# Minibinder mutants against a Volucribacter peptidase S24/S26 domain protein

The target was the peptidase S24/S26A/S26B/S26C domain-containing protein from Volucribacter.

Target sequence: MDPIVAMDNEKQTFSYQPMPFYTDCSHNALGKNNLVKYKLDLNLYCIKRPKQTCFIQVTNPNMLAWGIEQGDILVVEQAERLNVGDLIVLEQEEQFLLYELLNDREQEWVFMSLDAKYHSIRTQNWQGLKVLGRVTNTIHQFKPRKNLFKASVQ

Starting binder sequence: SSDRDVVDVAFVDGSAAIMMKYADGRYRITIKQPYKPPIEIDVGKPTSPVKVKVAGKEVEFKPQ

The predicted pose of the binder on its target:
Amino acid sequence: MDPIVAMDNEKQTFSYQPMPFYTDCSHNALGKNNLVKYKLDLNLYCIKRPKQTCFIQVTNPNMLAWGIEQGDILVVEQAERLNVGDLIVLEQEEQFLLYELLNDREQEWVFMSLDAKYHSIRTQNWQGLKVLGRVTNTIHQFKPRKNLFKASVQ
Amino acid sequence: SSDRDVVDVAFVDGSAAIMMKYADGRYRITIKQPYKPPIEIDVGKPTSPVKVKVAGKEVEFKPQ
């Protein structure tokens, strides 16, 4: 049998299965009987408009003040409107760069780069920028604790 | 909407300080730190550089 065919059979067992959602075990202990009826699909939770959404991995280590760590995956949704405080992804010279919208006064928008080496952008027409979208989520994976599981190093 | 302008930004060890000037000429410094609420500092209308601590390091901002 072709190993590719065996992998296809295993991929065919991939089905949509929402997983249990717990709010706060110490706070919500009285409502535990309904846990199996409340399931979370992370894709549905994070992605409101799939056709207008993409993912970008963060390579800049200096974004912790925005709750973003190096290696995080950003969920970026195309936006028809921008609001002050939004984190915006701009495409500039084949790079994806993060900005925060600080001002949206009638005369101009001001975008602050999250990277110190880029200047703020000041414009009266933000639609002239190559806006990929606004960040709706960051996905942070904790590193495996492999070194701690090597107890033989004690 | 806002009535403010970004004067300068300083990055220090995963934290950032942002100096803004408002339409009335007053300045404010916002300090963003990992896993903490932002700190807002009203600095009035300074005539000399303003010094603040960010992540244990001193940062200096010049008004416009």
């Amino acid at each position: 049998m072709d190993p590719i065919v065996a992998m296809d059979n295993e991929k065919q067992t991939f089905s949509y299965q929402p997983m249990p959602f717990y709010t706060d075990c110490s706070h919500n202990a009285l409502g535990k009987n309904n846990l199996v009826k409340y399931k979370l699909d992370l894709n549905l939770y994070c992605i409101k408009r799939p056709k207008q959404t993409c993912f970008i991995q963060v390579t800049n280590p200096n974004m912790l003040a925005w709750g973003i760590e190096q290696g995080d995956i950003l969920v970026v949704e195309q936006a028809e409107r921008l609001n002050v405080g939004d984190l915006i992804v701009l495409e500039q010279e084949e790079q994806f760069l993060l900005y925060e919208l600080l001002n949206d006064r009638e005369q101009e928008w001001v975008f602050m780069s999250l990277d110190a080496k880029y200047h703020s952008i000041r414009t009266q027409n933000w639609q002239g920028l190559k806006v990929l979208g606004r960040v709706t989520n960051t996905i942070h994976q904790f590193k495996p604790r492999k070194n701690l599981f090597k107890a033989s190093v004690q | 909407s806002s009535d403010r302008d970004v004067v300068d930004v300083a990055f220090v060890d995963g934290s950032a300080a942002i100096m803004m000037k408002y339409a009335d000429g007053r300045y404010r410094i916002t300090i963003k730190q990992p896993y903490k609420p932002p700190i807002e500092i009203d600095v009035g209308k300074p005539t000399s550089p303003v010094k603040v601590k960010v992540a244990g390091k001193e940062v200096e901002f010049k008004p416009q």

All structures and effects here were computed, by comparing predicted interfaces, and none was measured.

## The first hairpin and the target's M112 and A65

G14Q changed the binder loop between strands 1 and 2, where G14 made a backbone-to-backbone hydrogen bond with target A65. The G14Q form was predicted to grip the target less tightly, so the starting design remained the reference. The mutant had no reliable pose from which to read contacts. The turn may have had trouble accommodating a long side chain.

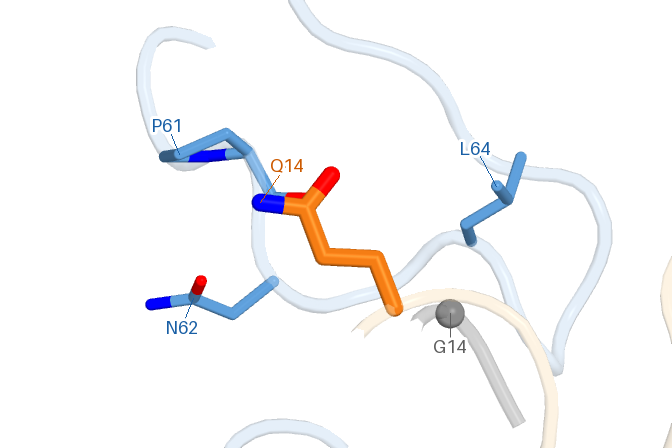
G14Q near target P61, N62 and L64, with the old side chain in gray, the new one in orange and target residues in blue. Only one of the repeated predictions is pictured each time, with dashes for its possible hydrogen bonds; the text follows the consensus of the predictions, so the two can differ.

V9I added a carbon to a strand 1 residue that rested against target M112. For this variant, predicted binding improved, and it became the reference. I9 kept the M112 contact and plausibly filled that nonpolar spot better. Binder F11 shifted from target W66 and L114 to M112, binder D5 switched its salt bridge from target R122 to R105, and binder S1 met target D104, so the benefit may not have been purely local.

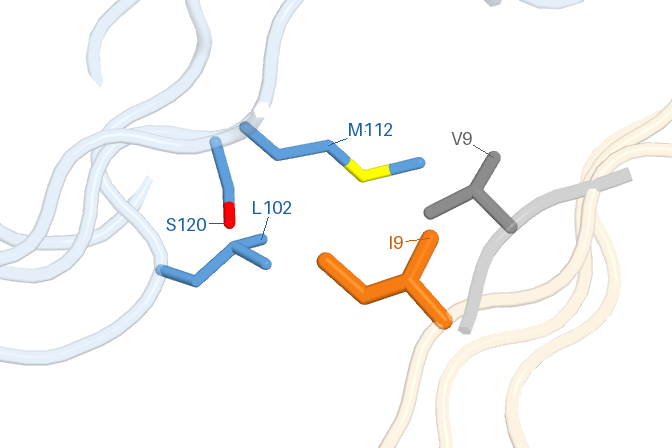
V9I with target L102, M112 and S120.

S15Y placed an aromatic ring on binder strand 2, where the serine had no consistent contact with the target. The variant was a keeper: it was expected to bind better and became the reference, carrying V9I with it. Y15 made no lasting contact either, but its neighbor A16 settled against target W66. Any benefit was probably indirect, perhaps because tyrosine suits a β-strand.

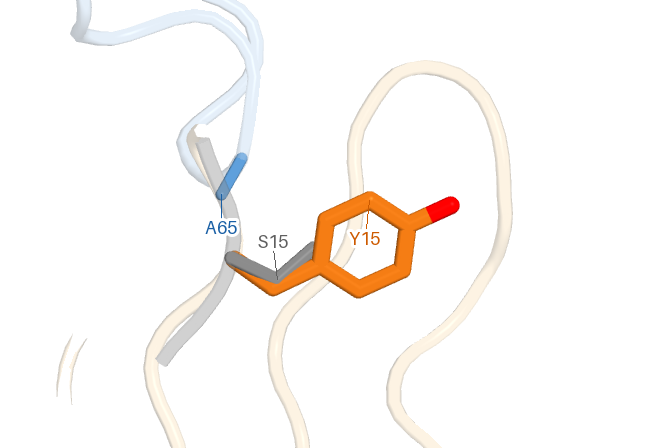
S15Y with target A65.

## The target's L102–E108 stretch and L64–E69 loop

D5Y removed a strand 1 carboxylate that lay against target R105 and formed a salt bridge with it. The D5Y form was modelled as holding the target less tightly and was set aside. Y5 only grazed target E108. Binder F11 gained target W66, while binder I18 and P34 lost target L102 and A65, respectively. The missing charge pair was the likeliest cause.

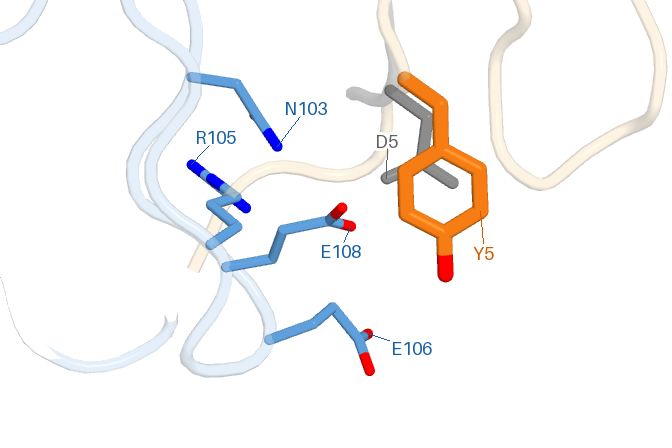
D5Y with target N103, R105, E106 and E108.

V6I enlarged a binder valine that sat against target L102 and V110 and hydrogen-bonded through its backbone to target R122. Predicted binding deteriorated sharply, and the reference stood. I6 kept only L102. Binder R4 and I18 lost their hold on L102 and binder F11 left target M112, although new contacts formed with the target's A65, W66 and E69. The extra carbon seemed to unseat strand 1 from a spot already filled by valine.

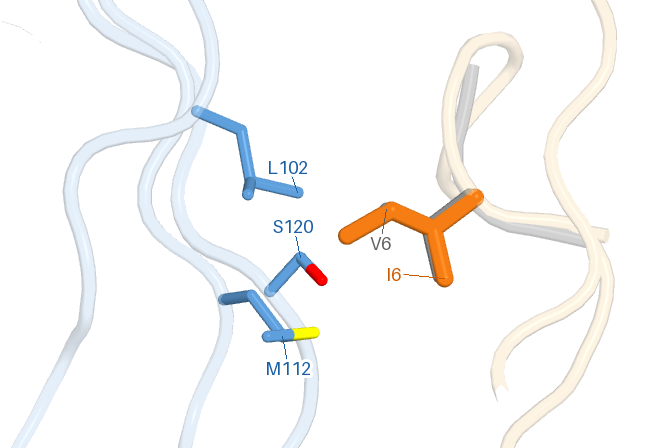
V6I with target L102, M112 and S120, the old binder superimposed on the new pose.

P34R replaced a binder loop proline that nestled against target L64 and A65. This variant was dropped, with far weaker predicted binding. R34 kept L64 and formed a salt bridge with target E69. Binder G14 and Y15 picked up contacts on the same target loop, while binder Y35 lost L64. Proline's compact, rigid ring was probably worth more than an exposed charge pair.

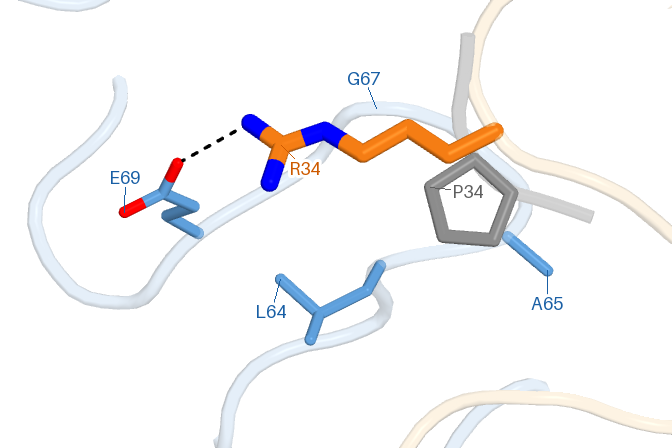
P34R with target L64, A65, G67 and E69, the old binder superimposed on the new pose.

D5H exchanged the binder's salt-bridge partner for target R105 for a mostly neutral ring. The D5H form had a looser predicted grip and was not kept. H5 merely brushed target N103 and E108, and nothing changed elsewhere. Together with D5Y, this suggested that the negative charge mattered.

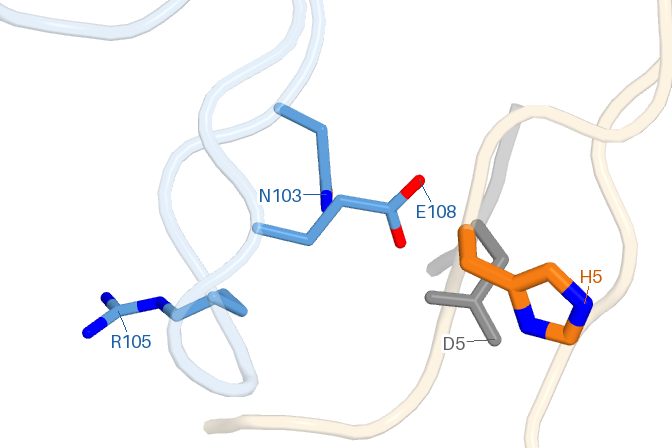
D5H with target N103, R105 and E108.

M20R introduced a charge on binder strand 2, where methionine leaned on target L102. For this variant, binding probably deteriorated, so M20 stayed. R20 hardly reached L102. A guanidinium group prefers water or an acid and was likely a poor partner for leucine.

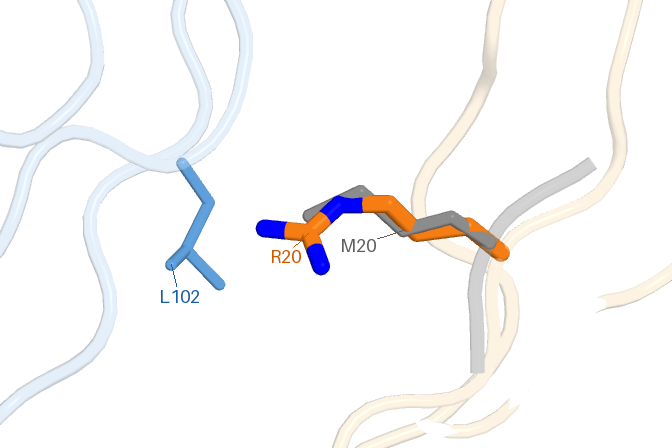
M20R with target L102.

R4G removed a strand 1 side chain that hydrogen-bonded to the backbone of target L102, at a position whose own backbone bonded to target N103. The mutant was discarded, as it was expected to bind far worse. G4 kept only the N103 bond. Binder I18 and M20 both came off L102 and binder P34 left target A65, with a few new contacts elsewhere failing to compensate. Glycine probably both removed an anchor and loosened the strand.

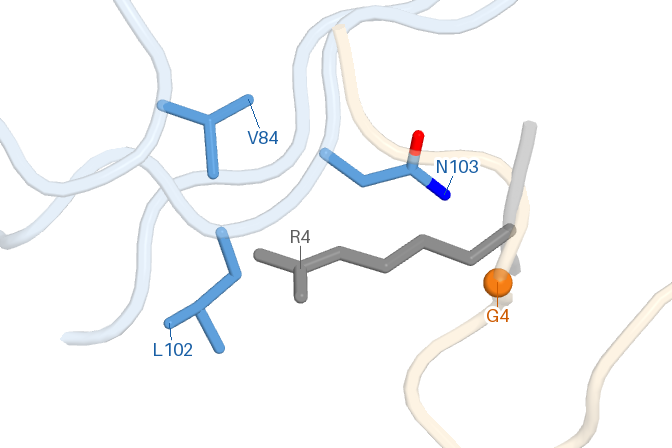
R4G with target V84, L102 and N103.

## Turns and strand ends at the rim

G14A added a methyl group to the binder turn, which in this reference only skimmed target A65. The G14A form was predicted to grip about as tightly, and the reference was unchanged. A14 made the same faint contact. The turn apparently tolerated a small side chain, although the earlier glutamine had been tried in a different background.

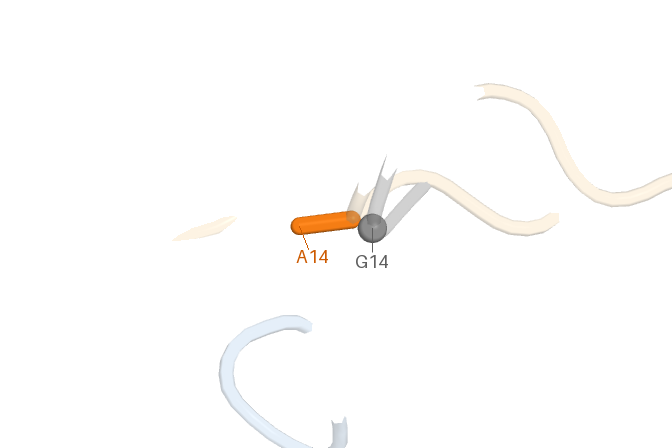
G14A, with no target residue near enough to be drawn.

R4H put a shorter polar side chain in place of the binder arginine, which bonded to the target's L102 backbone and, by its main chain, to N103. Computed binding deteriorated, and R4 was retained. H4 preserved both bonds and also lay against N103, but binder M20 lost L102, as it had in R4G. The bonds alone therefore seemed insufficient, and arginine's length or charge may have helped seat the nearby residues.

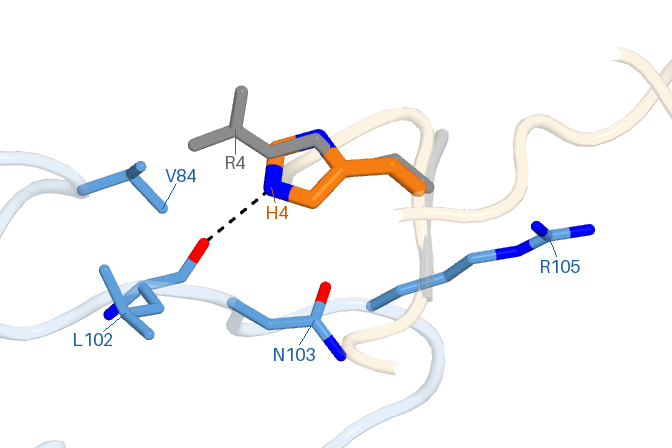
R4H with target V84, L102, N103 and R105.

Q33V altered a binder strand 3 residue that lightly touched target L64 and A65. This variant was dropped for weaker predicted binding. V33 only grazed A65, and binder I18 lost target L102. The slight local contacts did not explain the result, though a shift in the binder's sheet might.

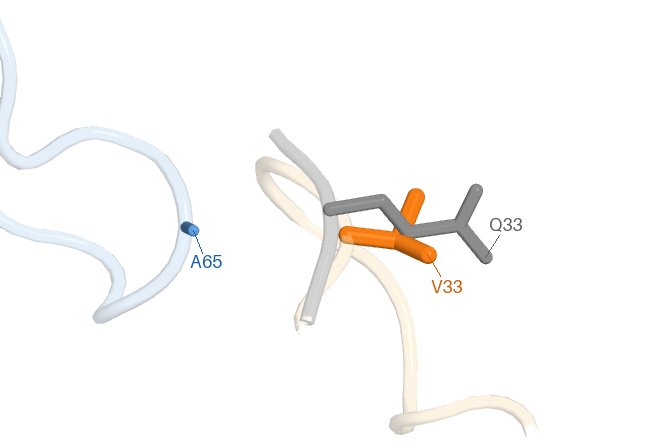
Q33V with target A65.

## Strands 1 and 2 against the target's sheet and W66

F11Y added a hydroxyl to the binder ring that lay on target M112 and A116. The F11Y form was predicted to grip more tightly and became the reference, retaining V9I and S15Y. Y11 kept both contacts and added a hydrogen bond to the backbone of target S113. The hydroxyl likely supplied a polar anchor at no cost to packing.

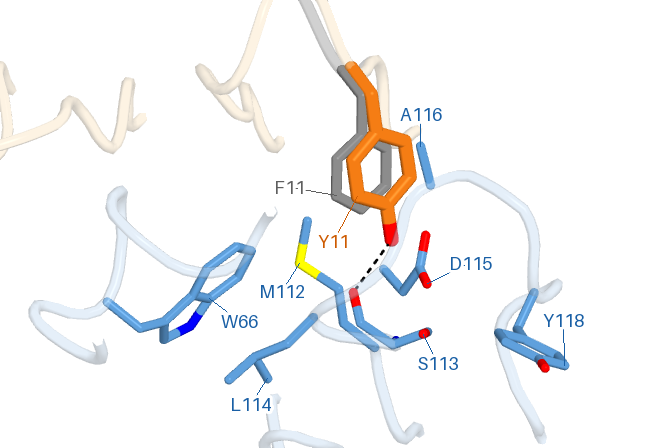
F11Y with target W66, M112, S113, A116 and neighboring residues.

A16L enlarged the strand 2 alanine that sat against target W66. For this variant, predicted binding fell steeply, so A16 stayed. No dependable pose emerged. Leucine probably had no room against the tryptophan, though without a pose a clash could only be inferred.

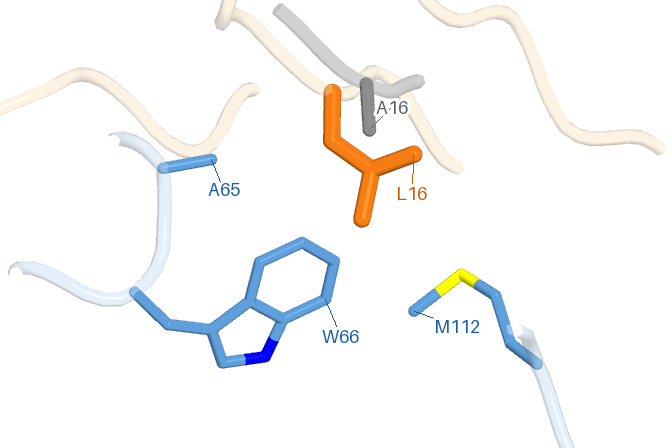
A16L with target A65, W66 and M112.

I9F put a ring where the binder isoleucine touched target M112. It brought no gain and no loss in expected binding, and I9 was kept. F9 reached target L102 and S120 as well as M112. However, binder S2 and R4 lost hydrogen bonds to target N103, and binder V6 lost its bond to target R122. Broader packing seemed to be offset by poorer bonding along strand 1.

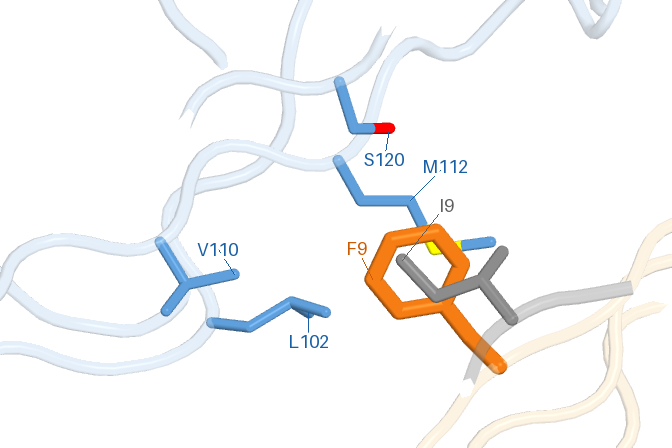
I9F with target L102, V110, M112 and S120.

D5E lengthened the binder acid, which in this reference paired with target R105 and R122 and lay near the like-charged target E108. The D5E form was modelled as gripping about as tightly, and D5 remained. E5 kept R105 but was no longer engaged with R122 or close to E108, changes that may have cancelled. Across the mutations here, charge appeared to matter more than length.

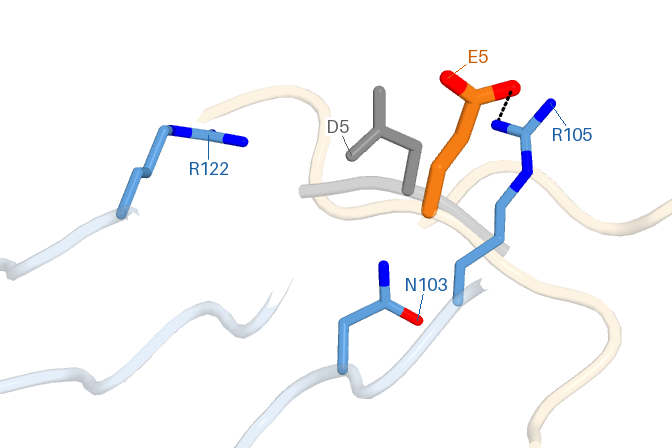
D5E with target N103, R105 and R122.

## What the target favored

The best design combined V9I, S15Y and F11Y. It was predicted to bind far better than the starting design, with a confidently modelled interface.

Final binder sequence: SSDRDVVDIAYVDGYAAIMMKYADGRYRITIKQPYKPPIEIDVGKPTSPVKVKVAGKEVEFKPQ

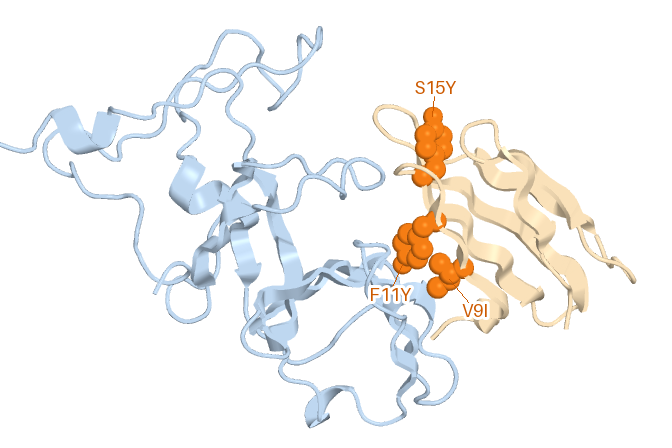
The final complex, with the target in pale blue, the binder in pale orange and the side chains changed from the start as orange spheres.

The predictions favored a closely fitted nonpolar face over target L102, V110 and M112, supplied by binder V6, I9, Y11, I18 and M20. Position 6 preferred valine to isoleucine, position 9 did better with isoleucine than valine and also accepted phenylalanine, and position 20 preferred methionine to a charge. Near target L64, A65 and W66, the models favored a small residue at binder position 16, glycine or alanine at 14, and proline at 34. Y15 and Q33 were preferred despite little direct contact.

The favored polar anchors were arginine at binder position 4 for the target's L102 backbone, an acid at 5 for target R105, and tyrosine at 11 for the target's S113 backbone. Binder K32, never mutated, also lay on target W66 and paired with E100. The predictions argued against extra bulk at 6 or 16, removing the side chain at 4, losing the charge at 5, and trading the proline at 34 for a salt bridge.